# Side-chain replacements in an antibody Fv against a TfoX C-terminal domain

A single tryptophan, among leucines and a run of acidic residues, marked the mostly helical site examined here on a bacterial TfoX C-terminal domain-containing protein. The binder was an antibody Fv. All structures were predicted and every binding outcome was inferred from them, with nothing measured.

Target sequence: MKPVNDLSQLRNLGAKSAEMLAKVGICTAQDLRQLGAVQAYLRVIESGSKPSLNLLWAIEGALTDRDWRDIAQDEALPLLLAVEDAQKPIS

Starting Fv: VH: QITLKESGPTLVKPTQTLTLTCTFSGFSLSTTGGYVSWIRQPPGKALEWLALIAYAGFTDNNPSLKSRLTVTKDTSKNQVVLTMTNMDPVDTATYYCARLGSGEDGDYWGQGTLVTVSS VL: DIQMTQSPSSLSTSVGDRVTITCRASQGISNKLAWYQQKPGKAPKLLIYEASNLQSGVASRFSGSGSGTDFTFTISSLQPEDVATYFCQQRYRNPPTFGQGTKLEIK

This is the structural model for those sequences.
Amino acid sequence: MKPVNDLSQLRNLGAKSAEMLAKVGICTAQDLRQLGAVQAYLRVIESGSKPSLNLLWAIEGALTDRDWRDIAQDEALPLLLAVEDAQKPIS
Amino acid sequence: QITLKESGPTLVKPTQTLTLTCTFSGFSLSTTGGYVSWIRQPPGKALEWLALIAYAGFTDNNPSLKSRLTVTKDTSKNQVVLTMTNMDPVDTATYYCARLGSGEDGDYWGQGTLVTVSS
Amino acid sequence: DIQMTQSPSSLSTSVGDRVTITCRASQGISNKLAWYQQKPGKAPKLLIYEASNLQSGVASRFSGSGSGTDFTFTISSLQPEDVATYFCQQRYRNPPTFGQGTKLEIK
């Protein structure tokens, strides 16, 4: 087993993306897979970072082995809806 | 509460460019959850999604129309503008702007504006 | 584009009757299907999201089921105020696409 410990090695993700994810405790590919793209993106936003939507596309692409530009073209609305749904207060 | 309203011309000649404005309130295009869709409905026919504009400058157009469509925003005025080139009588429809959502937030639609394309 | 085909195109039935409308997608869309009600001169109103979840504030006589390609919308007991056109919409892939609609009338 070859765990990926540096997220910048994943498809679509670079050093800046990996740094933003690490700041919120997301350090490995397994961490990303357990959270999913929507929750990972939200943690970054809620930490005070100001990523573009490219981060959301990039994480989803990394997890599904697709180019982030294909994600942006084909799944933008579904992912935006998922982010909105995930932001709803529970209490 | 979220509201949206379409404004612009109701009569356009073939080959002209249509410009419609959506004025909204109750949300911002500057934050997550800030997105607006344009959707049209020809009389008696199915709805057709045209375009999306979202926070962080993201836009996406229906591929079947994408060379004809431009969506821009004025965040300070809470406005989104649809521009559609080379209008044809088949483009006659009611044009809506909407914030499509899910769960308890639901959808919010403008009342729609009928645009007739005729010489 | 994913095509959405509704059946029937129109339906006339009595108050209190059970109404069933179906929607078929040209490819699998998981549960990413919405049902809308539209009355003349009005914008569509969302009734059901993700195939089976009732939107807040919508009457419990409305329901939906299905996944993949085949979806069903049901009104358990038709009321006079339910006269409208009903549409499905997939939200699985851009562009989101709509069914052609089912016009529901009371005999």
């Amino acid at each position: 087993m070859k765990p990926v410990n540096d997220l910048s090695q994943l498809r679509n993700l670079g050093a800046k993306s990996a740094e933003m994810l690490a700041k919120v405790g997301i350090c490995t590919a397994q961490d990303l897979r357990q959270l999913g793209a929507v929750q990972a993106y939200l943690r970054v936003i809620e930490s005070g970072s100001k990523p573009s939507l490219n981060l959301l596309w990039a994480i989803e692409g990394a997890l599904t082995d697709r180019d982030w530009r294909d994600i942006a073209q084909d799944e933008a609305l579904p992912l935006l809806l998922a982010v909105e749904d995930a932001q709803k207060p529970i209490s | 509460q979220i509201t949206l309203k379409e404004s612009g011309p109701t009569l356009v000649k073939p080959t002209q460019t249509l410009t419609l404005t959506c004025t909204f309130s109750g949300f911002s295009l500057s934050t997550t959850g800030g997105y607006v869709s344009w959707i049209r409905q020809p009389p008696g026919k199915a709805l057709e999604w045209l375009a999306l504009i979202a926070y962080a400058g993201f836009t996406d157009n229906n591929p079947s129309l994408k060379s004809r469509l431009t969506v821009t925003k004025d965040t300070s005025k809470n406005q989104v503008v649809l521009t559609m080139t080379n209008m044809d009588p088949v483009d006659t429809a009611t044009y809506y702007c909407a914030r499509l959502g899910s769960g308890e937030d639901g959808d919010y639609w403008g009342q729609g504006t009928l645009v007739t394309v005729s010489s | 584009d994913i095509q959405m085909t509704q059946s029937p195109s129109s339906l006339s039935t009595s108050v209190g009757d059970r109404v069933t409308i179906t929607c078929r997608a040209s490819q699998g869309i998981s549960n990413k299907l919405a049902w809308y009600q539209q009355k003349p001169g009005k914008a569509p109103k969302l009734l059901i999201y993700e195939a089976s979840n009732l939107q807040s504030g919508v009457a419990s006589r409305f329901s939906g089921s299905g996944s993949g390609t085949d979806f069903t919308f049901t009104i358990s007991s038709l009321q006079p105020e339910d006269v409208a056109t009903y549409f499905c919409q997939q939200r699985y892939r851009n562009p989101p696409t709509f069914g052609q609609g089912t016009k529901l009338e009371i005999k």

Binder residues carry HC (heavy chain) or LC (light chain), and residues without a prefix belong to the target. Numbering is sequential along each chain, without an antibody scheme. Each trial was built on and compared with the baseline, meaning the best design up to that point.

## Trial 1: HC G101Q

HC G101Q was predicted to be strongly deleterious. The glycine, in CDR-H3, had only grazed L81 and E84, and with glutamine the Fv could not be placed reliably on the target. There may have been too little room for a side chain among these particular neighbours, but no dependable contacts were available to confirm it.

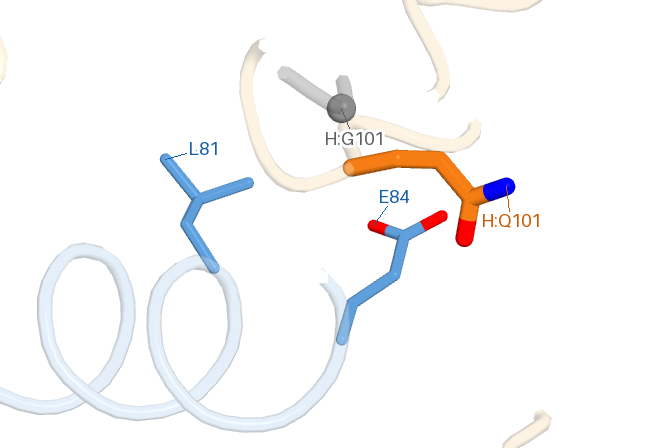
HC G101Q laid onto the earlier design's pose, with the old residue gray, the new one orange, and target L81 and E84 blue. Only one of the repeated predictions is pictured each time, with dashes for its possible hydrogen bonds; some don't hold up in repeat predictions, and the text doesn't count them.

## Trial 2: LC R93E

The predicted effect of LC R93E was negative. This CDR-L3 arginine had sat close to the similarly charged R66, so charge reversal might have relieved a repulsion, yet the variant gave no trustworthy complex. Because this loop also faced acidic residues such as D74, glutamate may simply have met a different repulsion.

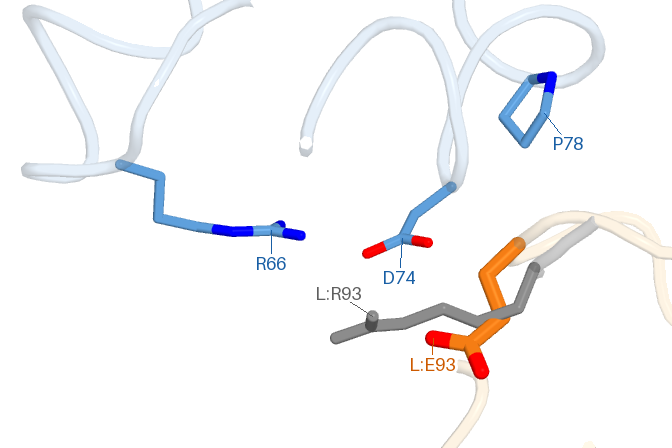
LC R93E with target R66, D74 and P78.

## Trial 3: HC A56D

HC A56D was predicted to be beneficial and entered the baseline. Alanine in CDR-H2 had scarcely reached S52 and L53, whereas aspartate rested against both and hydrogen-bonded to the L53 backbone. A short carboxylate suits an exposed backbone amide where a loop enters a helix, which plausibly explained the gain. Elsewhere, HC L52 gained contact with L77 and HC Y35 lost contact with L81.

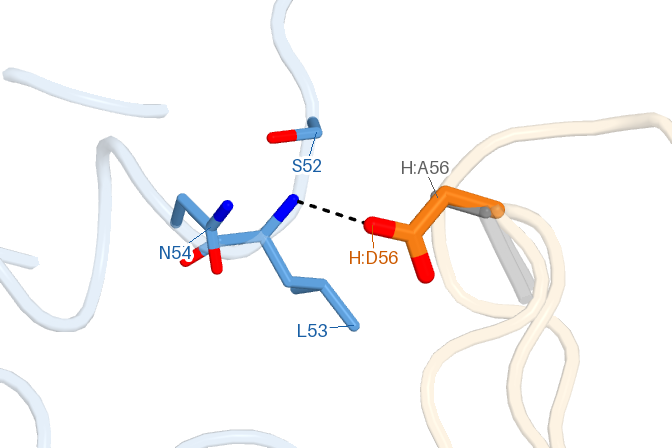
HC A56D beside target S52, L53 and N54.

## Trial 4: HC Y35V and HC G101Q

Together, HC Y35V and HC G101Q had a positive predicted effect, and both were carried forward. Valine in CDR-H1 kept the tyrosine's contact with L80 but gave up its hydrogen bond to E84, against which the new glutamine now lay. HC A54 also met L80, HC S102 met D85, and HC T32 shifted its packing from I45 to Q87, while HC D56 left S52.

The same glutamine had been strongly unfavorable in trial 1, so shrinking the tyrosine may have made room for it near E84. That remained an inference, since valine was never tried alone and the baseline had also acquired HC D56.

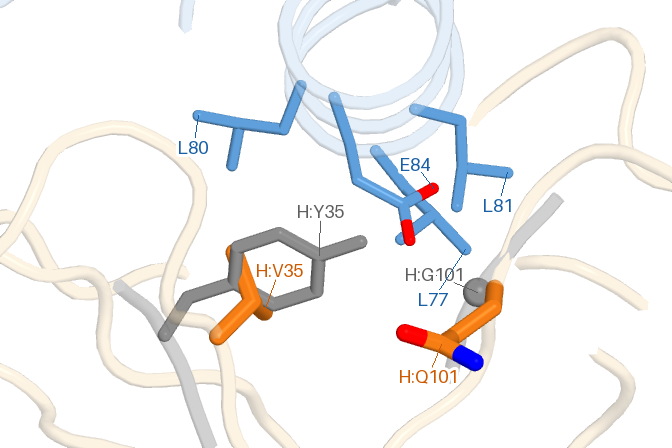
HC Y35V and HC G101Q with target L77, L80, L81 and E84.

## Trial 5: LC N94R and LC P96L

Combining LC N94R with LC P96L was predicted to be highly deleterious. In CDR-L3, the asparagine had lain against D74, paired backbone to backbone with it, and hydrogen-bonded to the L77 backbone, while the proline rested on L77. The variant had no reliable binding orientation. Disruption of this close fit was a likely cause, though the replacements could not be judged separately here.

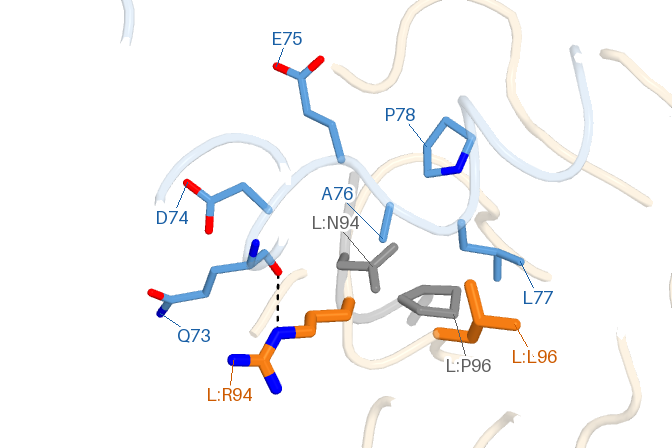
LC N94R and LC P96L along the target stretch from Q73 to P78.

## Trial 6: HC Q101R

HC Q101R was predicted to be neutral, so glutamine stayed. Arginine kept the packing against E84 and added a salt bridge to it, but also brought positive charge near K88. Attraction and repulsion may have cancelled. The contact between HC S102 and D85 disappeared without evident cost.

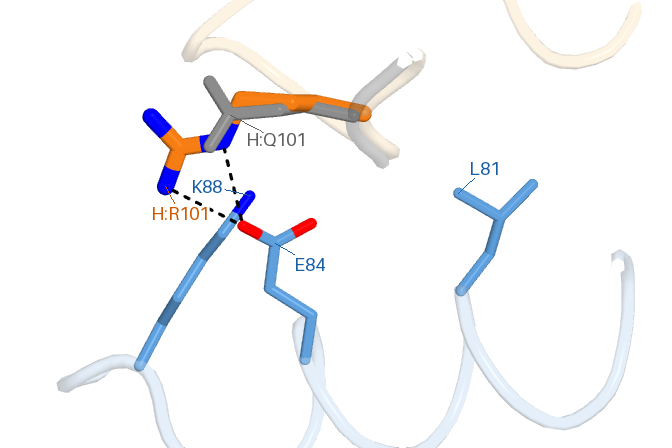
HC Q101R with target L81, E84 and K88.

## Trial 7: HC F58Y and LC Y92R

For HC F58Y with LC Y92R, the predicted effect was strongly negative. The CDR-H2 phenylalanine had nestled against L53, W57, A72 and A76. Tyrosine kept most of this but exchanged packing against A72 for a hydrogen bond to its backbone. LC Y92 had only brushed P78, and its replacement formed a salt bridge with E75.

HC Q101 also gained a hydrogen bond to E84, while HC S102 lost D85. These contacts did not explain so large a drop. Burying a hydroxyl in a nonpolar patch could have been costly, but neither replacement was isolated.

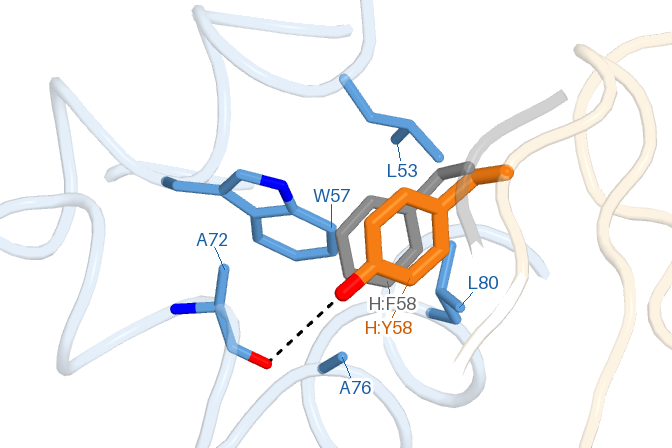
HC F58Y with target L53, W57, A72, A76 and L80.

## Trial 8: HC T32I

HC T32I came out neutral in the prediction and was not kept. Threonine in CDR-H1 had rested against Q87, and isoleucine reached I45 as well, while HC S102 again lost D85. Extra hydrophobic contact in this part of the site apparently brought little.

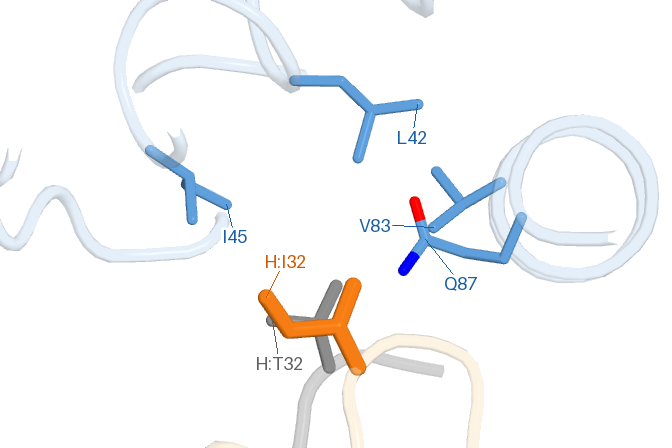
HC T32I near target L42, I45, V83 and Q87.

## Trial 9: HC Y55L and HC D56F

The pair HC Y55L and HC D56F was predicted to be severely deleterious. Leucine preserved the tyrosine's contact with L53 but could not hydrogen-bond to Y41. Phenylalanine lost the aspartate's bond to the L53 backbone and merely skimmed Y41, P51 and L53. Packing shifted elsewhere too, with HC F58 moving from A72 to L80 and HC T32 leaving Q87. The lost polar anchors probably mattered, although their separate shares were unknown.

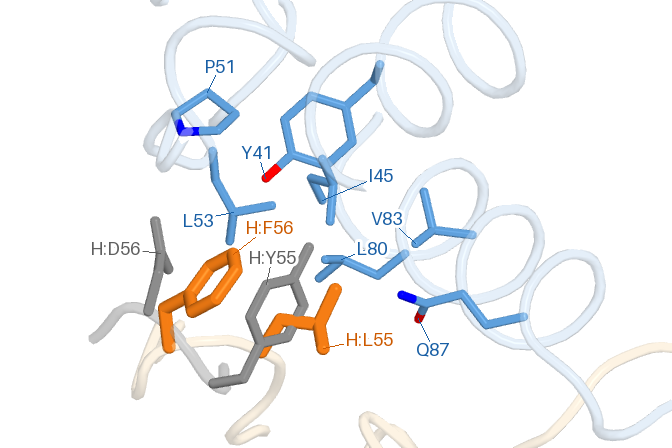
HC Y55L and HC D56F with target Y41, I45, P51, L53, L80, V83 and Q87.

## Trial 10: HC D105E

The predicted effect of HC D105E was negligible, and the baseline stood. The CDR-H3 aspartate had formed a salt bridge with K88 while sitting near the negative charge of E84. Glutamate still touched K88 and stayed near E84, but lost the bridge, suggesting that this ion pair contributed little.

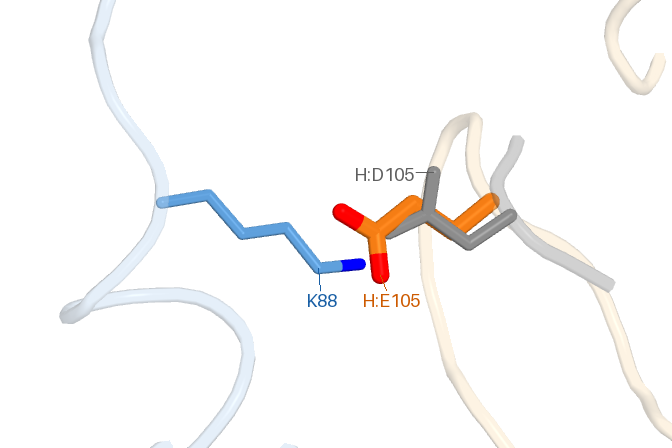
HC D105E beside target K88.

## Trial 11: HC L100M and LC N94F

HC L100M plus LC N94F had a large negative predicted effect. The CDR-H3 leucine had made only glancing contact with L77 and L81, whereas the asparagine had bonded to the backbones of D74 and L77. No credible complex emerged. Those earlier contacts made the asparagine's loss the likelier cause, but the pairing could not establish it.

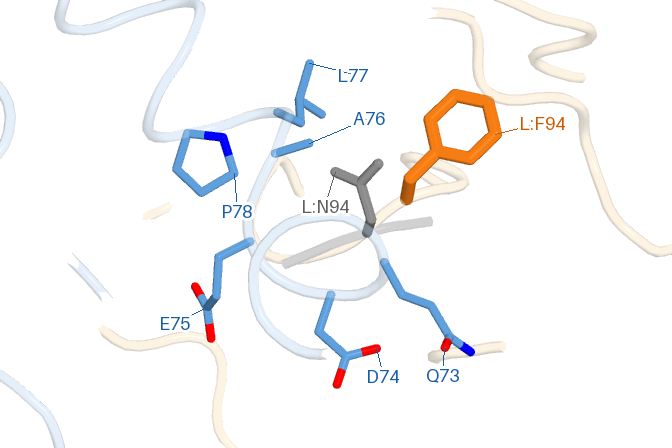
LC N94F with target residues Q73 to P78.

## Trial 12: LC N94P

LC N94P alone was predicted to be strongly deleterious. Proline still lay against D74, but the hydrogen bonds to the D74 and L77 backbones were gone. Proline has neither a backbone NH nor a polar side chain, and it restricts loop shape, so the result suggested that packing alone was insufficient here.

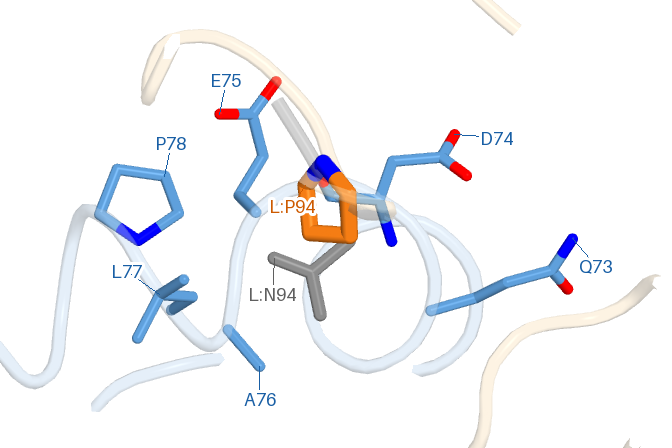
LC N94P facing target Q73, D74, E75, A76, L77 and P78.

## Trial 13: HC F58M

With HC F58M, the predicted effect was sharply negative. Methionine retained the phenylalanine's contacts with L53 and W57 but lost A72 and A76. Hydrophobic character was apparently not enough, and the flat ring probably spanned this patch in a way that a flexible chain could not.

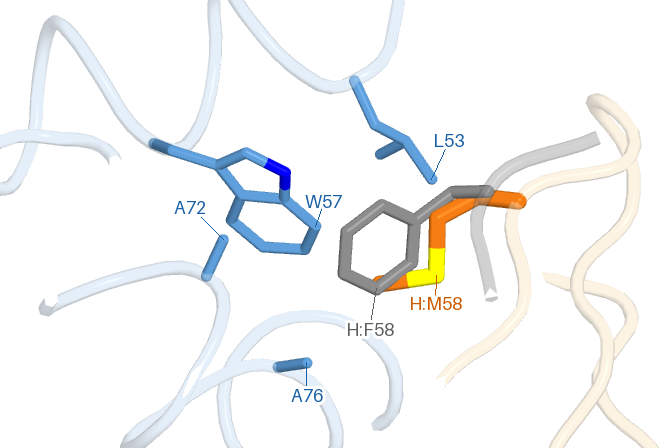
HC F58M with target L53, W57, A72 and A76.

## Trial 14: HC L100F

HC L100F was predicted to be neutral, and leucine remained. Like leucine, phenylalanine only grazed L77 and L81, adding a faint touch on E84. New hydrogen bonds from the HC T32 backbone to Q87 and from HC S102 to D85 brought no net advantage. The position seemed too peripheral for extra bulk to help.

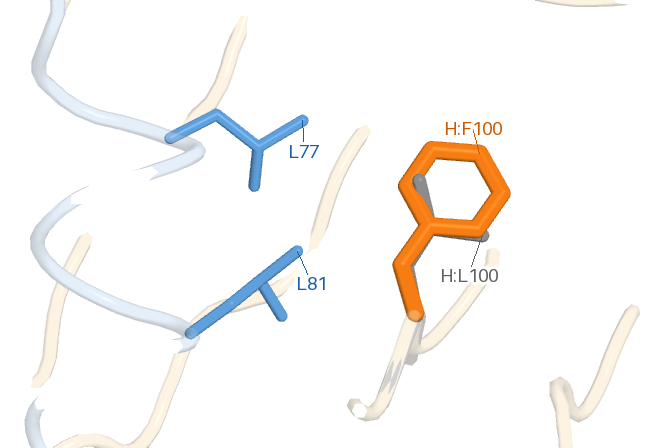
HC L100F near target L77 and L81.

## Trial 15: HC F58S

The replacement HC F58S was predicted to be deleterious. Serine gave up the ring's contacts with W57, A72 and A76 and hardly reached L53, while HC D60 came to rest against A76. This again pointed to the value of the ring. The penalty was smaller than with methionine, a difference the contacts did not clearly explain.

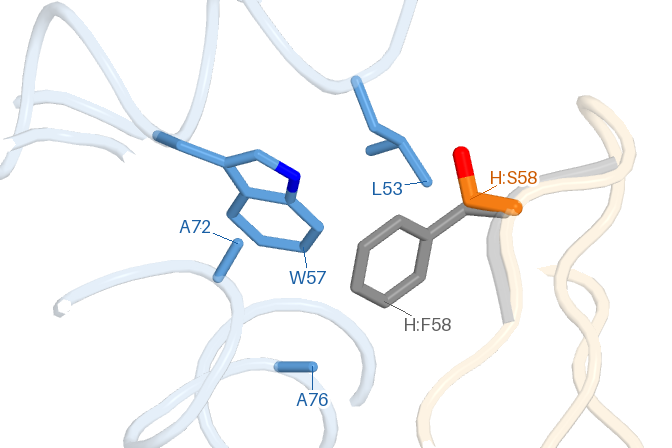
HC F58S with target L53, W57, A72 and A76.

## Trial 16: LC N94W

A strongly negative effect was predicted for LC N94W. Tryptophan preserved the backbone pairing with D74 but lost both the packing against it and the hydrogen bond to the L77 backbone. HC L52 also lost L80. As with proline, the result suggested that asparagine's small polar side chain was important to the fit.

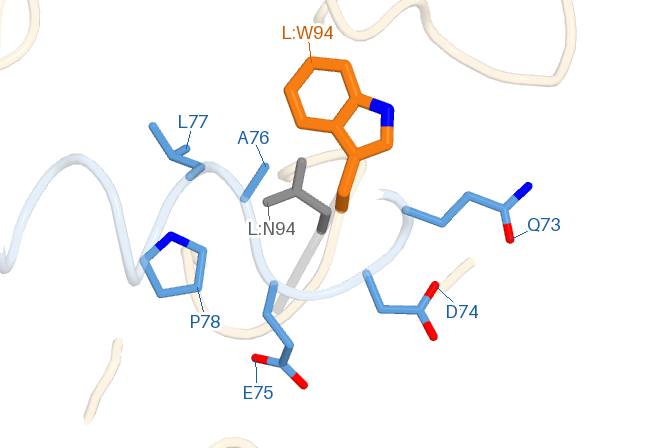
LC N94W alongside target residues Q73 to P78.

## Trial 17: HC D60A

HC D60A was predicted to be beneficial and joined the baseline. The CDR-H2 aspartate had hovered at the edge of A72, Q73 and A76, and alanine made no lasting target contact. HC Q101 gained a hydrogen bond to E84, while HC S102 lost D85. Removing an unpaired carboxylate beside an acidic helix may have reduced repulsion or the cost of shedding water.

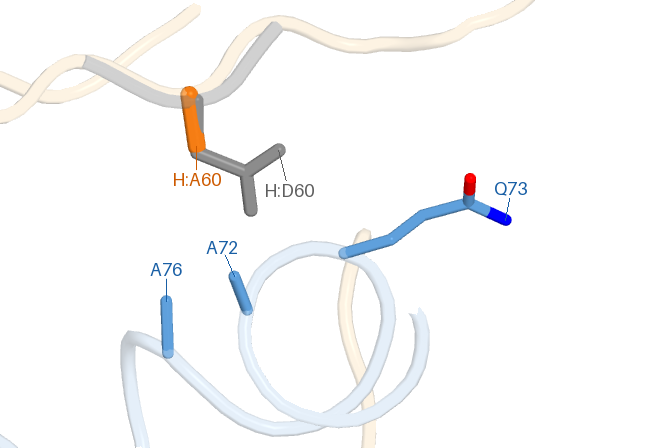
HC D60A near target A72, Q73 and A76.

## Trial 18: LC P96L

LC P96L had a negative predicted effect, so proline was retained. Leucine still touched L77, but LC N94 lost its bond to the L77 backbone, HC L52 lost L80, and HC Q101 lost its bond to E84. Proline's rigidity may have held CDR-L3 in a shape that supported the surrounding interface.

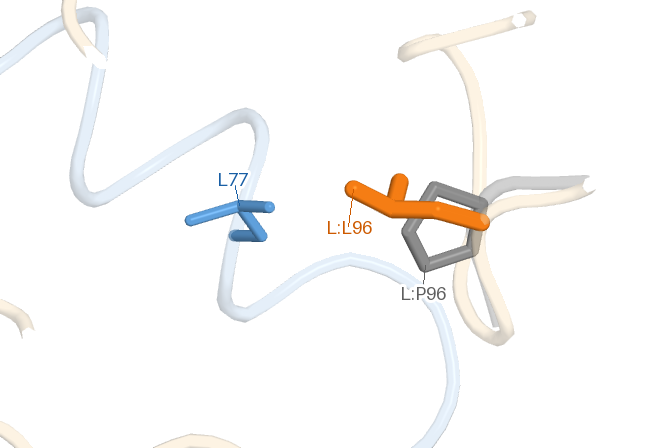
LC P96L beside target L77.

## The resulting design

The best design overall came from trial 17 and carried HC Y35V, HC A56D, HC D60A and HC G101Q, with the light chain unchanged. It was predicted to be far better than the start, and its interface was modelled with confidence.

Final Fv: VH: QITLKESGPTLVKPTQTLTLTCTFSGFSLSTTGGVVSWIRQPPGKALEWLALIAYDGFTANNPSLKSRLTVTKDTSKNQVVLTMTNMDPVDTATYYCARLQSGEDGDYWGQGTLVTVSS VL: DIQMTQSPSSLSTSVGDRVTITCRASQGISNKLAWYQQKPGKAPKLLIYEASNLQSGVASRFSGSGSGTDFTFTISSLQPEDVATYFCQQRYRNPPTFGQGTKLEIK

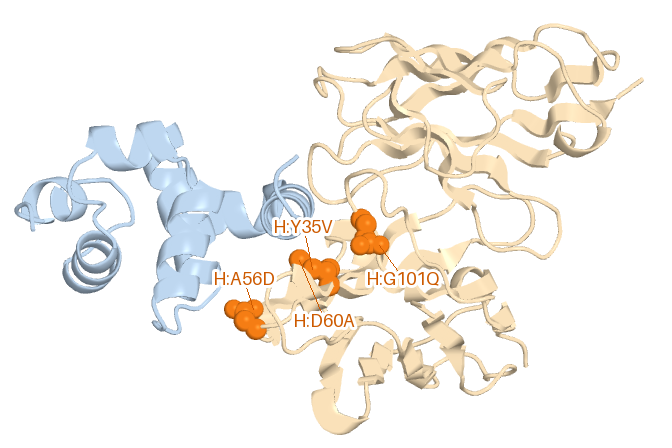
The whole final complex, with the target pale blue, the binder pale orange, and side chains that differ from the start as orange spheres.

## What the predictions favored for this target

The clearest preferences were phenylalanine at HC 58, spanning L53, W57, A72 and A76, and asparagine at LC 94, bonding to the backbones of D74 and L77. Every variant that altered either was predicted to be deleterious. Around them, the predictions favored aspartate at HC 56 for the L53 backbone and proline at LC 96 against L77. Tyrosine at HC 55, bonded to Y41, had weaker support because it was replaced only in a pair.

Along the target's last helix, the favored design covered L80 with nonpolar HC V35, HC L52 and HC A54, and met E84 with a salt bridge from HC R99 and a hydrogen bond from HC Q101. That glutamine was favored only alongside the smaller residue at HC 35.

The predictions argued against acidic side chains at HC 60 and at LC 93, where the retained arginine ultimately paired with E75, and against exchanging backbone-binding polar residues for hydrophobic ones. Extra bulk at HC 32 or HC 100, and added positive charge between E84 and K88, offered no predicted gain.